The target was the bifunctional protein PaaZ from Opitutae, in a sequence that may cover only one domain. Its binding site consisted mostly of loops, with a largely nonpolar patch and a region rich in arginine and lysine.

Target sequence: MLHFEDLKVGEKFNTAEHTVTAEEIIAFGRQYDPQPFHTDAEAAKGTLFGQLVASGWHTAAVSMGLMVRGEMGLDGGVIGQGIEGLRWPRPVKPGDRLRVVMEVAGLEPHPVRAAFGQLRLSCRTLNQDGKAVQEMTANLLVARRPA

The starting design, a helical minibinder of 94 residues: MKEFLEKIKKLSDELIEKVEKGEEPKEAFYYARDYFYGNAYPLFQLDKGEKKRSMRKIIKWFDKLVKVAKKKGVREAEYIDGIRELLVDYVKNH

Modelled complex:
């Protein structure tokens, strides 16, 4: 488990892969983003996307799960302060295998909360072809070592 | 439709020029992506033959743009490449 002091600007972290299935795309879409191209493979054929694709919000949820379970392993968990520049360069299709590459973009002491540092984490979610399906910078609180 | 295709071609050519000159292209790539998604709906309403012909034009223009941008290491090309892939998949499946 890493603490704020263990991080260096430019350091990179990786995750395992997650395969996005049509079933989970539809389940997420029905609950959170019920557009035809996220919920109905047949109806999706008549849309801009021409096929079933995951909601961008689903891609973000998958990415967060991968980051939490990834090799960075922050002590005290991942405490999000915000996200900058969330963008989806291309859609996620059924069967896509996603992984996240994270890079430490910035480290600052927290101005008020001495037990924490502030981490800016550049995150790219890549499909099986190494192409980005999501980009963002996460602003996170990271625990400092107690002693 | 003619106006949309002309604008997409113009944006693609302008981006190629910016990349070749080494000008910062990030906002121009975002604009082109946003323009496509904001204005592409009528493209998908065309008769099947005209739809595919129009999509193949855009695919050709964006393929050239993506290749030029990749040679120069311009990461923002991924946003245009995403559109190109979408259209390629559409033409194959329809």
């Amino acid at each position: 488990m890493l603490h704020f002091e263990d991080l260096k600007v430019g350091e990179k972290f990786n995750t395992a892969e997650h395969t996005v299935t049509a079933e989970e795309i539809i389940a997420f879409g029905r609950q959170y983003d019920p557009q035809p191209f996220h919920t109905d493979a047949e109806a999706a054929k008549g849309t801009l996307f021409g096929q079933l694709v995951a909601s961008g919000w689903h891609t973000a949820a998958v990415s967060m799960g991968l980051m939490v379970r990834g090799e960075m392993g922050l002590d005290g968990g991942v405490i999000g302060q915000g996200i900058e520049g969330l963008r989806w360069p291309r859609p996620v299709k059924p069967g896509d295998r996603l992984r996240v590459v994270m890079e430490v973009a910035g480290l600052e002491p927290h101005p008020v909360r001495a037990a924490f540092g502030q981490l800016r984490l550049s995150c790219r979610t890549l499909n099986q072809d190494g192409k980005a399906v999501q980009e963002m910078t996460a602003n996170l609180l990271v625990a400092r070592r107690p002693a | 439709m003619k106006e949309f295709l002309e604008k997409i071609k113009k944006l693609s050519d302008e981006l190629i020029e910016k990349v070749e000159k080494g000008e910062e292209p990030k906002e121009a790539f975002y604009y082109a992506r946003d323009y496509f998604y904001g204005n592409a709906y009528p493209l998908f309403q065309l008769d099947k033959g005209e739809k595919k012909r129009s999509m193949r034009k855009i695919i050709k223009w964006f393929d050239k743009l993506v290749k030029v941008a990749k040679k120069k290491g311009v990461r923002e090309a991924e946003y245009i490449d995403g559109i190109r892939e979408l259209l390629v998949d559409y033409v194959k499946n329809h």

On the target, Leu48, Phe49 and Gly50 formed the nonpolar patch, while Arg87, Arg90, Lys93, Arg124 and Lys131 supplied the positive charge. The binder met them mainly through helices 2 and 4. Each design below made one or more replacements in the reference, meaning the best binder up to that point, and was compared with it. All structures and binding effects were computed, and it would take experiments to confirm them.

With p.Asp89Tyr, made in the starting design, predicted binding was essentially unchanged. Asp89, on binder helix 4, had formed a salt bridge with target Lys93, whereas the tyrosine rested against target Gln51. The new packing may have made up for the lost charge pair. The starting design remained the reference.

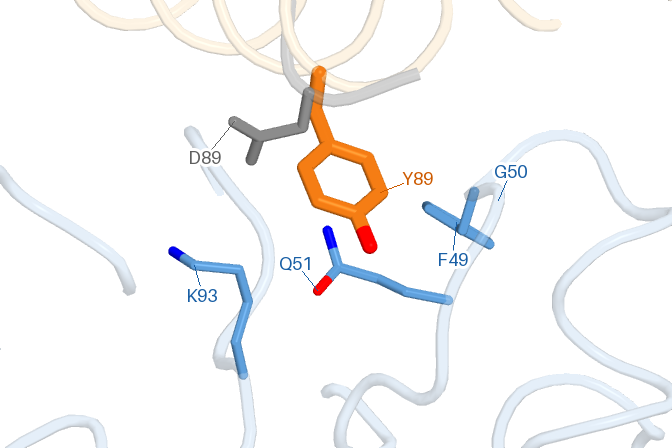
The p.Asp89Tyr replacement, with the old side chain in gray, the new one in orange, and target Phe49, Gly50, Gln51 and Lys93 in blue. Each close-up shows one of several predicted models, with close polar atoms joined by dashes; only those that persist from model to model count as bonds in the text.

The replacement p.Glu78Val sharply decreased predicted affinity. From binder helix 4, Glu78 had paired with target Arg90 and Arg124, and with valine the binder could no longer be placed reliably. A short, uncharged side chain cannot form such salt bridges, which probably accounted for the loss. Glutamate was kept.

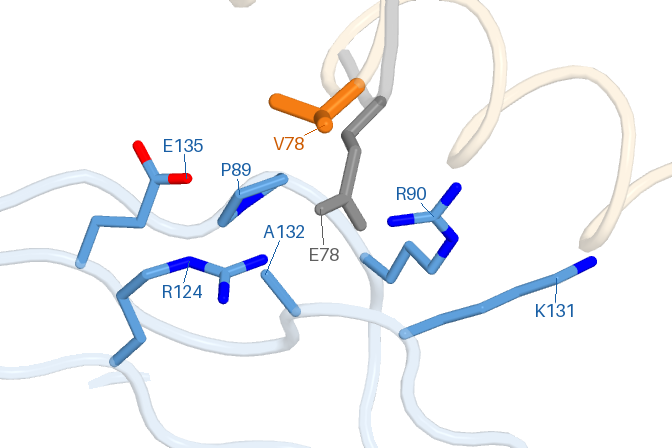
The p.Glu78Val replacement with target Pro89, Arg90, Arg124, Lys131, Ala132 and Glu135.

Also on helix 4, p.Arg75Lys was expected to hurt binding and was set aside. The binder's arginine had made a salt bridge with target Glu135 while lying near the similarly charged target Arg124. Lysine preserved the charge, so arginine's reach or its broad guanidinium group may have mattered, but the modelled complex was too uncertain to tell.

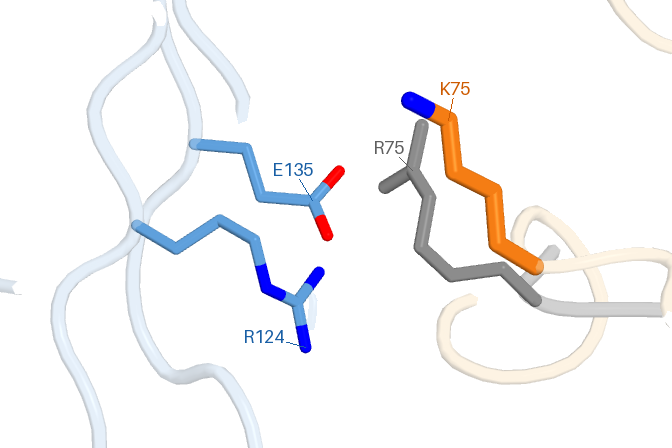
The p.Arg75Lys replacement with target Arg124 and Glu135.

Predicted affinity stayed about level with p.Tyr79Asp. Tyr79, on binder helix 4, had lain against target Arg87 and Pro89 and hydrogen-bonded to target Glu135. Aspartate still touched the proline and formed a salt bridge with the arginine, plausibly offsetting the loss of the ring and its hydrogen bond. Elsewhere, binder Lys70 came near another positive residue, target Arg90. The reference retained its tyrosine.

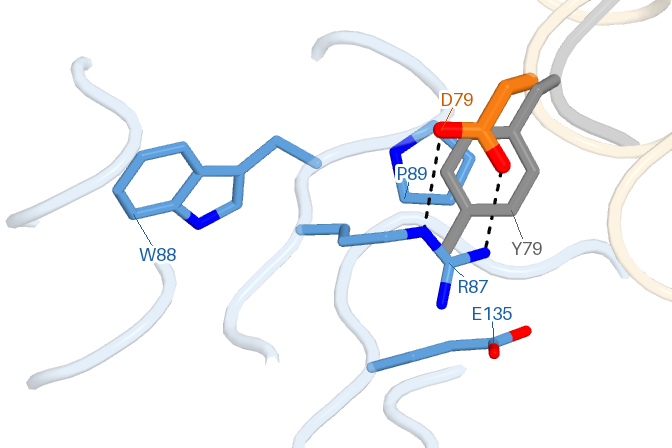
The p.Tyr79Asp replacement with target Arg87, Trp88, Pro89 and Glu135.

At the same position, p.Tyr79Lys greatly reduced predicted binding and was not kept. No dependable bound arrangement emerged to show what became of the tyrosine's contacts. Since aspartate had been tolerated, removal of the ring alone was an unlikely cause. Placing a positive charge beside target Arg87 fitted both results better.

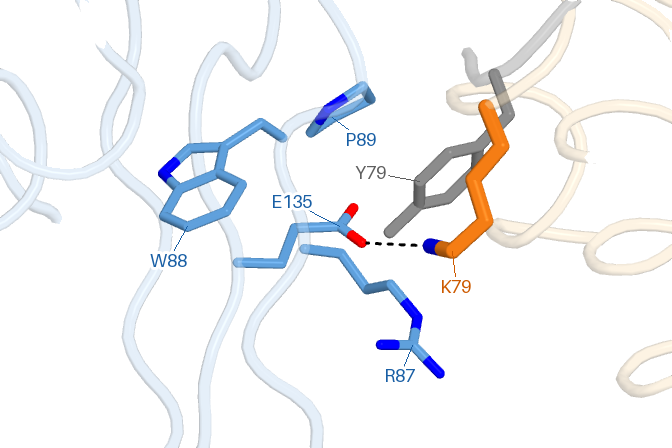
The p.Tyr79Lys replacement with target Arg87, Trp88, Pro89 and Glu135.

The design carrying p.Glu85Gln was expected to have much lower affinity. Glu85, on binder helix 4, had formed salt bridges with target Arg90 and Lys131, and the glutamine variant had no well-defined position on the target. Glutamine is close to glutamate in size and can still hydrogen-bond, which pointed to the negative charge as the important feature. Glutamate stayed.

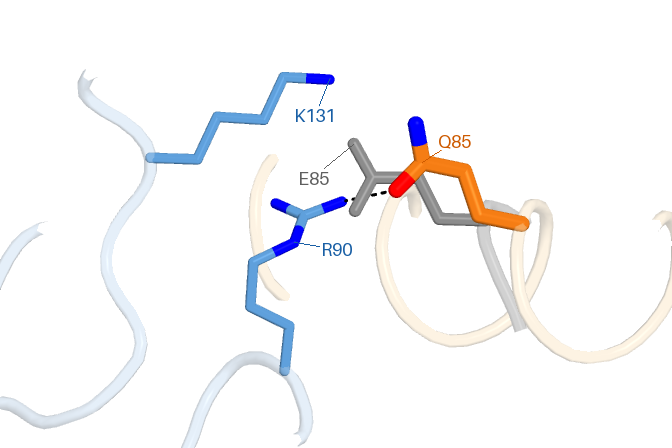
The p.Glu85Gln replacement with target Arg90 and Lys131.

With p.Phe44Met, on binder helix 2, the modelled interface improved greatly. Methionine lay against target Leu48, as phenylalanine had, but contacts appeared along the rest of the helix. Binder Phe36 reached target Leu48, binder Tyr37 met target Phe49, and binder Asp34 formed a salt bridge with target Arg87. Binder Lys70 also ceased to lie near target Lys131, removing a possible repulsion. A flexible nonpolar side chain in place of a rigid ring may have let the whole helix settle more closely. This design became the reference.

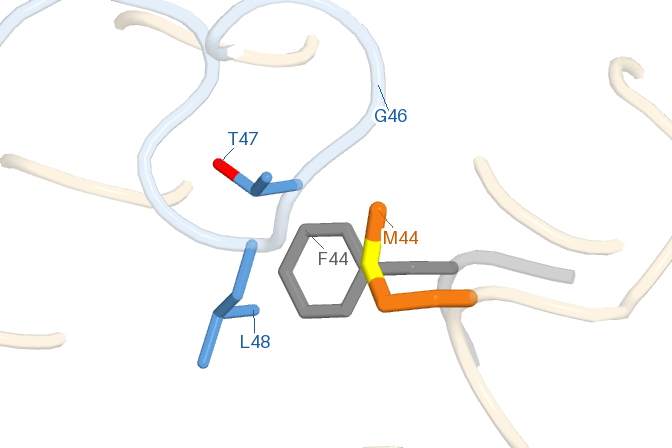
The p.Phe44Met replacement with target Gly46, Thr47 and Leu48.

On that background, p.Tyr79Ile/p.Asp81Trp decreased predicted affinity steeply, and neither replacement was kept. Binder Tyr79 had by then been in contact with target Arg87, Trp88, Pro89 and Glu135, while binder Asp81 had paired with target Arg90 and Lys131. Isoleucine lacks the tyrosine's hydroxyl, and tryptophan puts bulk in place of a negative charge. Either could have been responsible, and the variant gave no trustworthy complex to inspect.

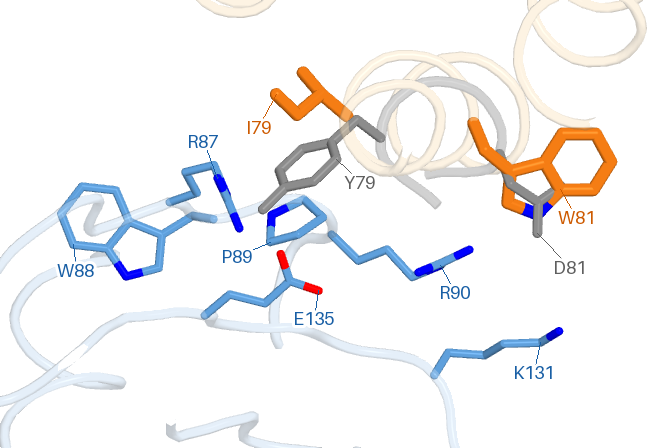
The p.Tyr79Ile/p.Asp81Trp replacements with target Arg87, Trp88, Pro89, Arg90, Lys131 and Glu135.

On helix 2, p.Tyr30Gln was expected to hurt binding considerably. The binder's tyrosine had packed against target Arg87, which glutamine only grazed. An aromatic ring offers arginine a broad, flat surface that a small amide probably could not match. Farther away, binder Ala40 lost contact with target Leu48, as did binder Tyr79 with target Trp88. Binder Arg75 gave up its salt bridge with target Glu135 and leaned on target Arg124. Tyrosine was retained.

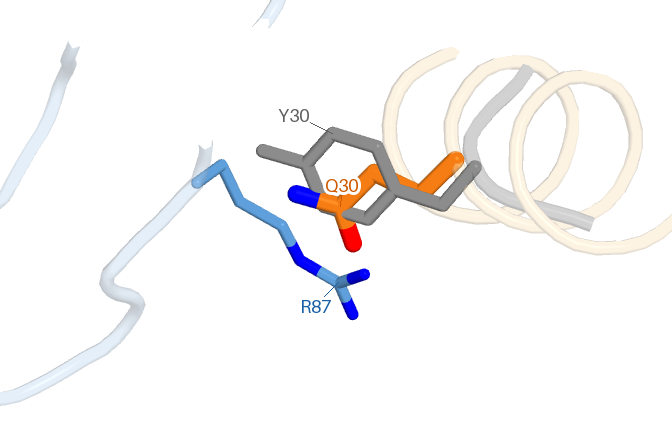
The p.Tyr30Gln replacement with target Arg87.

With p.Tyr30Asp/p.Tyr90Leu, the modelled interface deteriorated markedly. Despite its complementary charge, binder Asp30 hardly reached target Arg87. On binder helix 4, Leu90 lay against target Leu48, whereas the tyrosine had covered target Gly50. The salt bridges from binder Asp34 and Arg75 disappeared, along with the contact between binder Tyr37 and target Phe49. Binder Lys26 also came near the like charge of target Arg87. Losing the ring at position 30 may again have been costly, although the effects of the two replacements could not be separated. Both were dropped.

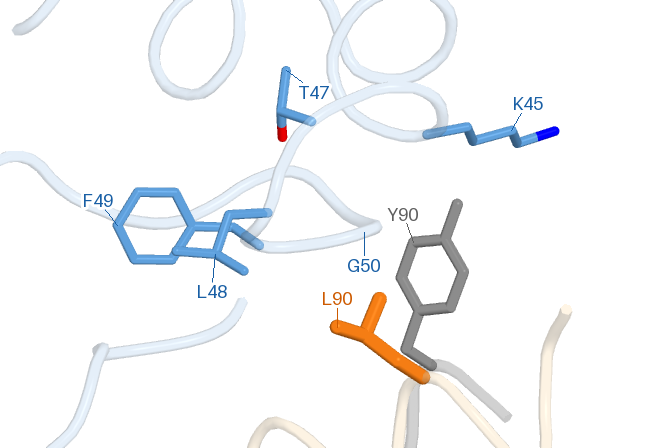
The p.Tyr90Leu replacement with target Lys45, Thr47, Leu48, Phe49 and Gly50.

Combining p.Tyr30Arg/p.Arg75Lys strongly reduced predicted binding, so the reference stood. The binder's placement was too doubtful for new contacts to be read. Lysine at binder position 75 had already been unfavorable alone in the starting design. Arginine at position 30 may have added to the harm by putting a positive charge where a ring had supported target Arg87.

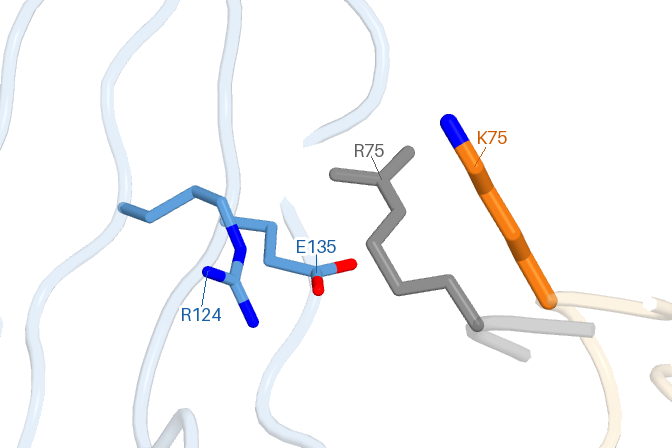
The p.Arg75Lys replacement with target Arg124 and Glu135.

The replacement p.Asp34Ile was expected to reduce affinity substantially. Asp34, on binder helix 2, had formed a salt bridge with target Arg87, but isoleucine found no lasting contact with the target. Binder Tyr79 also lost its packing against target Trp88 and Glu135, suggesting that the charge pair helped to hold neighboring parts of the interface in place. Aspartate was kept.

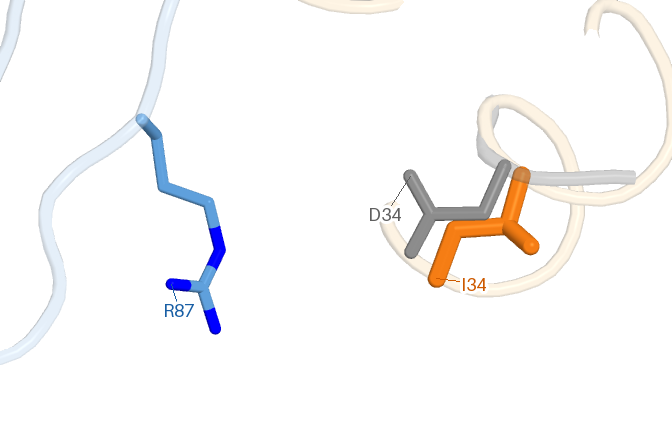
The p.Asp34Ile replacement with target Arg87.

For p.Glu85Met/p.Tyr90Asn, predicted affinity fell far below that of the reference. Binder Met85 did not engage the target where glutamate had paired with target Arg90 and Lys131. Binder Asn90 merely brushed target Thr47, Leu48 and Gly50, in place of the tyrosine's packing on the glycine. Other losses included the contacts of binder Asp34 with target Arg87 and binder Tyr37 with target Phe49. The result agreed with a need for negative charge at position 85, though the smaller side chain at 90 may have contributed. Neither replacement was carried forward.

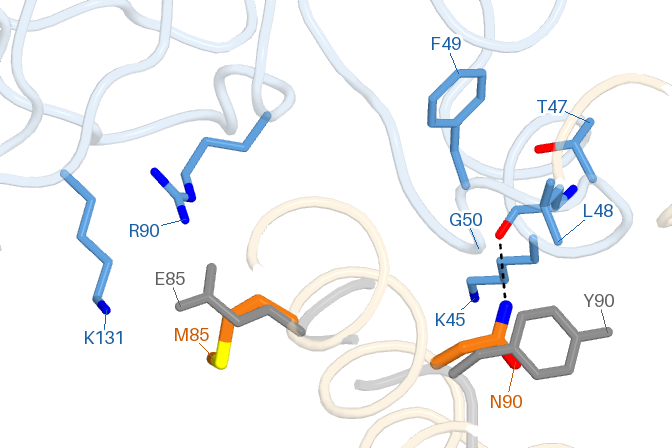
The p.Glu85Met/p.Tyr90Asn replacements with target Lys45, Thr47, Leu48, Phe49, Gly50, Arg90 and Lys131.

Back on helix 2, p.Arg33Gln increased predicted affinity. The binder's arginine had hydrogen-bonded to the backbone of target Trp88, but in doing so had held a positive charge near target Arg87. Glutamine preserved the backbone bond and also hydrogen-bonded to that arginine, apparently turning a repulsive neighbor into a partner. Binder Glu78 additionally came to rest against target Pro89. The design became the reference, with Gln33 alongside Met44.

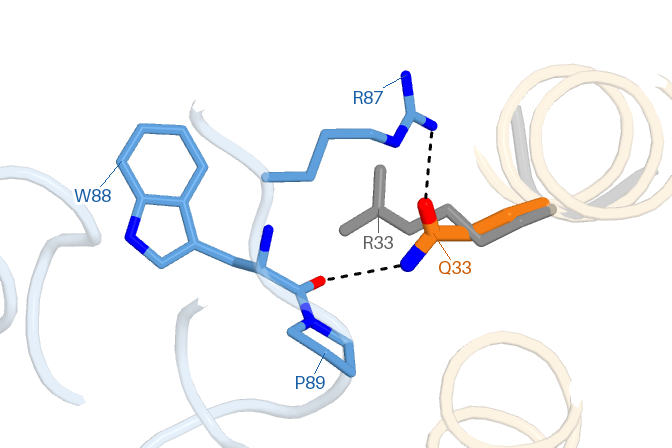
The p.Arg33Gln replacement with target Arg87, Trp88 and Pro89.

The pair p.Lys51Arg/p.Glu76Pro was expected to enhance affinity. Neither binder position, 51 on helix 3 or 76 on helix 4, touched the target consistently before or after. Binder Met44 gained contact with target Thr47, while binder Glu78 lost its contact with target Pro89. These small shifts did not clearly explain the gain. An indirect effect on the binder's shape was possible, but could not be assigned to either replacement. Both entered the reference.

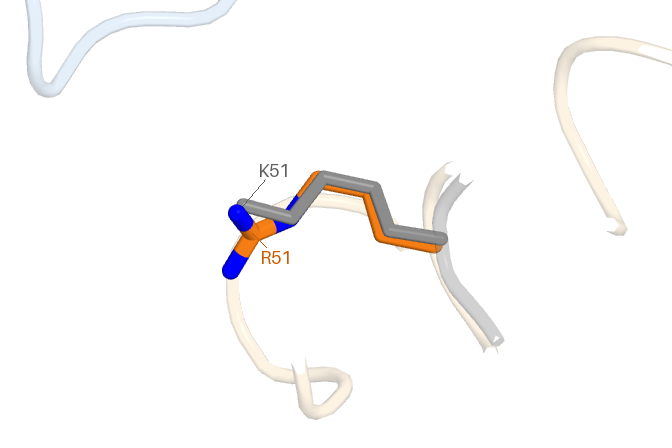
The p.Lys51Arg replacement, with no target residue near enough to be drawn.

With p.Leu86Phe, on binder helix 4, the modelled interface deteriorated severely. Both side chains lay against target Phe49, but in the variant binder Phe36 lost target Leu48 and binder Met44 lost target Thr47. Binder Asp89 also exchanged its salt bridge with target Lys93 for a hydrogen bond to target Gln51. The larger ring may have propped the binder away from the nonpolar patch. Leucine was retained.

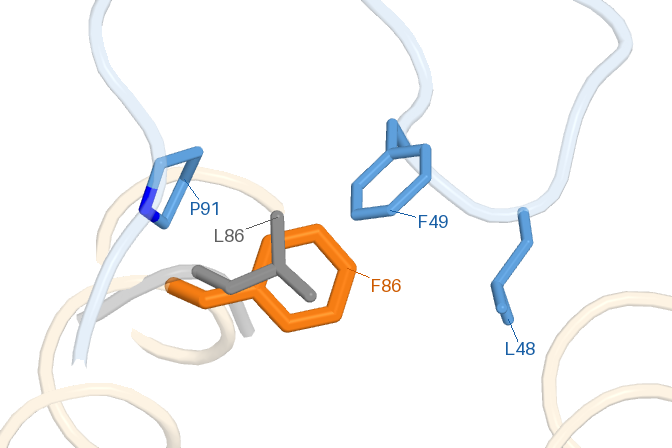
The p.Leu86Phe replacement with target Leu48, Phe49 and Pro91.

In the design with p.Arg75Asn/p.Glu85Ala, predicted binding was reduced. Binder Arg75 had rested against target Arg124 despite their shared charge, and binder Glu85 had paired with target Arg90 and Lys131. Neither shorter side chain maintained contact with the target. Binder Arg84 no longer lay near target Lys131, but any relief from repulsion seemed insufficient to repay the lost packing and salt bridges. The reference was left as it was.

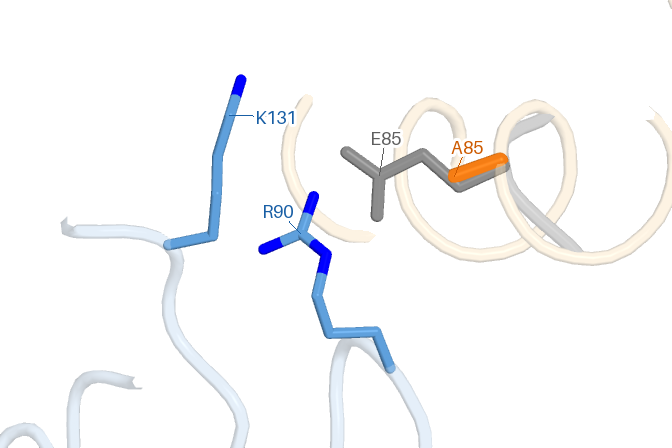
The p.Glu85Ala replacement with target Arg90 and Lys131.

The best design overall carried p.Arg33Gln/p.Phe44Met/p.Lys51Arg/p.Glu76Pro. Its predicted binding was greatly improved over the starting design, and its interface was modelled with confidence.

Final sequence: MKEFLEKIKKLSDELIEKVEKGEEPKEAFYYAQDYFYGNAYPLMQLDKGERKRSMRKIIKWFDKLVKVAKKKGVRPAEYIDGIRELLVDYVKNH

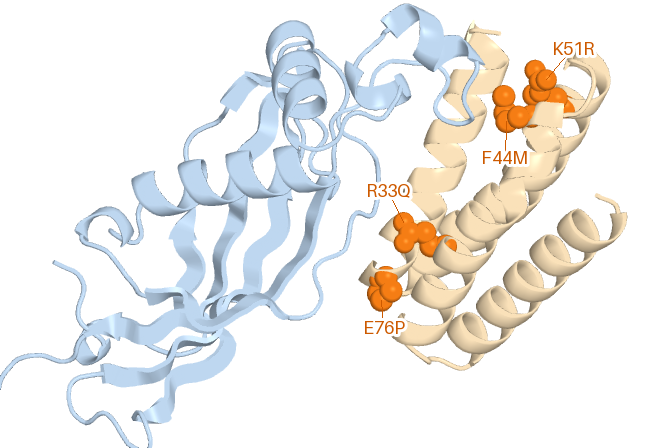
The whole final complex, with the target in pale blue, the binder in pale orange, and side chains that differ from the start as orange spheres.

Taken together, the predictions favored a binder that met this target's positive residues with acidic side chains. Binder Asp34 faced target Arg87, and binder Glu78, Asp81 and Glu85 faced the cluster of target Arg90, Arg124 and Lys131. Single replacements supported the need for an acid at 34, 78 and 85, whereas 81 was changed only in combination. Around target Arg87, the preferred binder residues were an aromatic ring at 30 and a neutral hydrogen-bonding side chain at 33. Binder positions 79 and 89 each accepted either tyrosine or aspartate.

At the nonpolar patch, the predictions favored a close fit over bulk. Methionine at binder position 44 and leucine at 86 both fared better than phenylalanine, while binder Phe36, Tyr37 and Tyr90 covered target Leu48, Phe49 and Gly50. The models also preferred arginine to lysine at binder position 75, and favored binder Arg51 and Pro76 as a pair. The changes they weighed against were neutralizing the acids at 34, 78 or 85, removing the ring at 30, enlarging the side chain at 86, and placing positive charge next to target Arg87.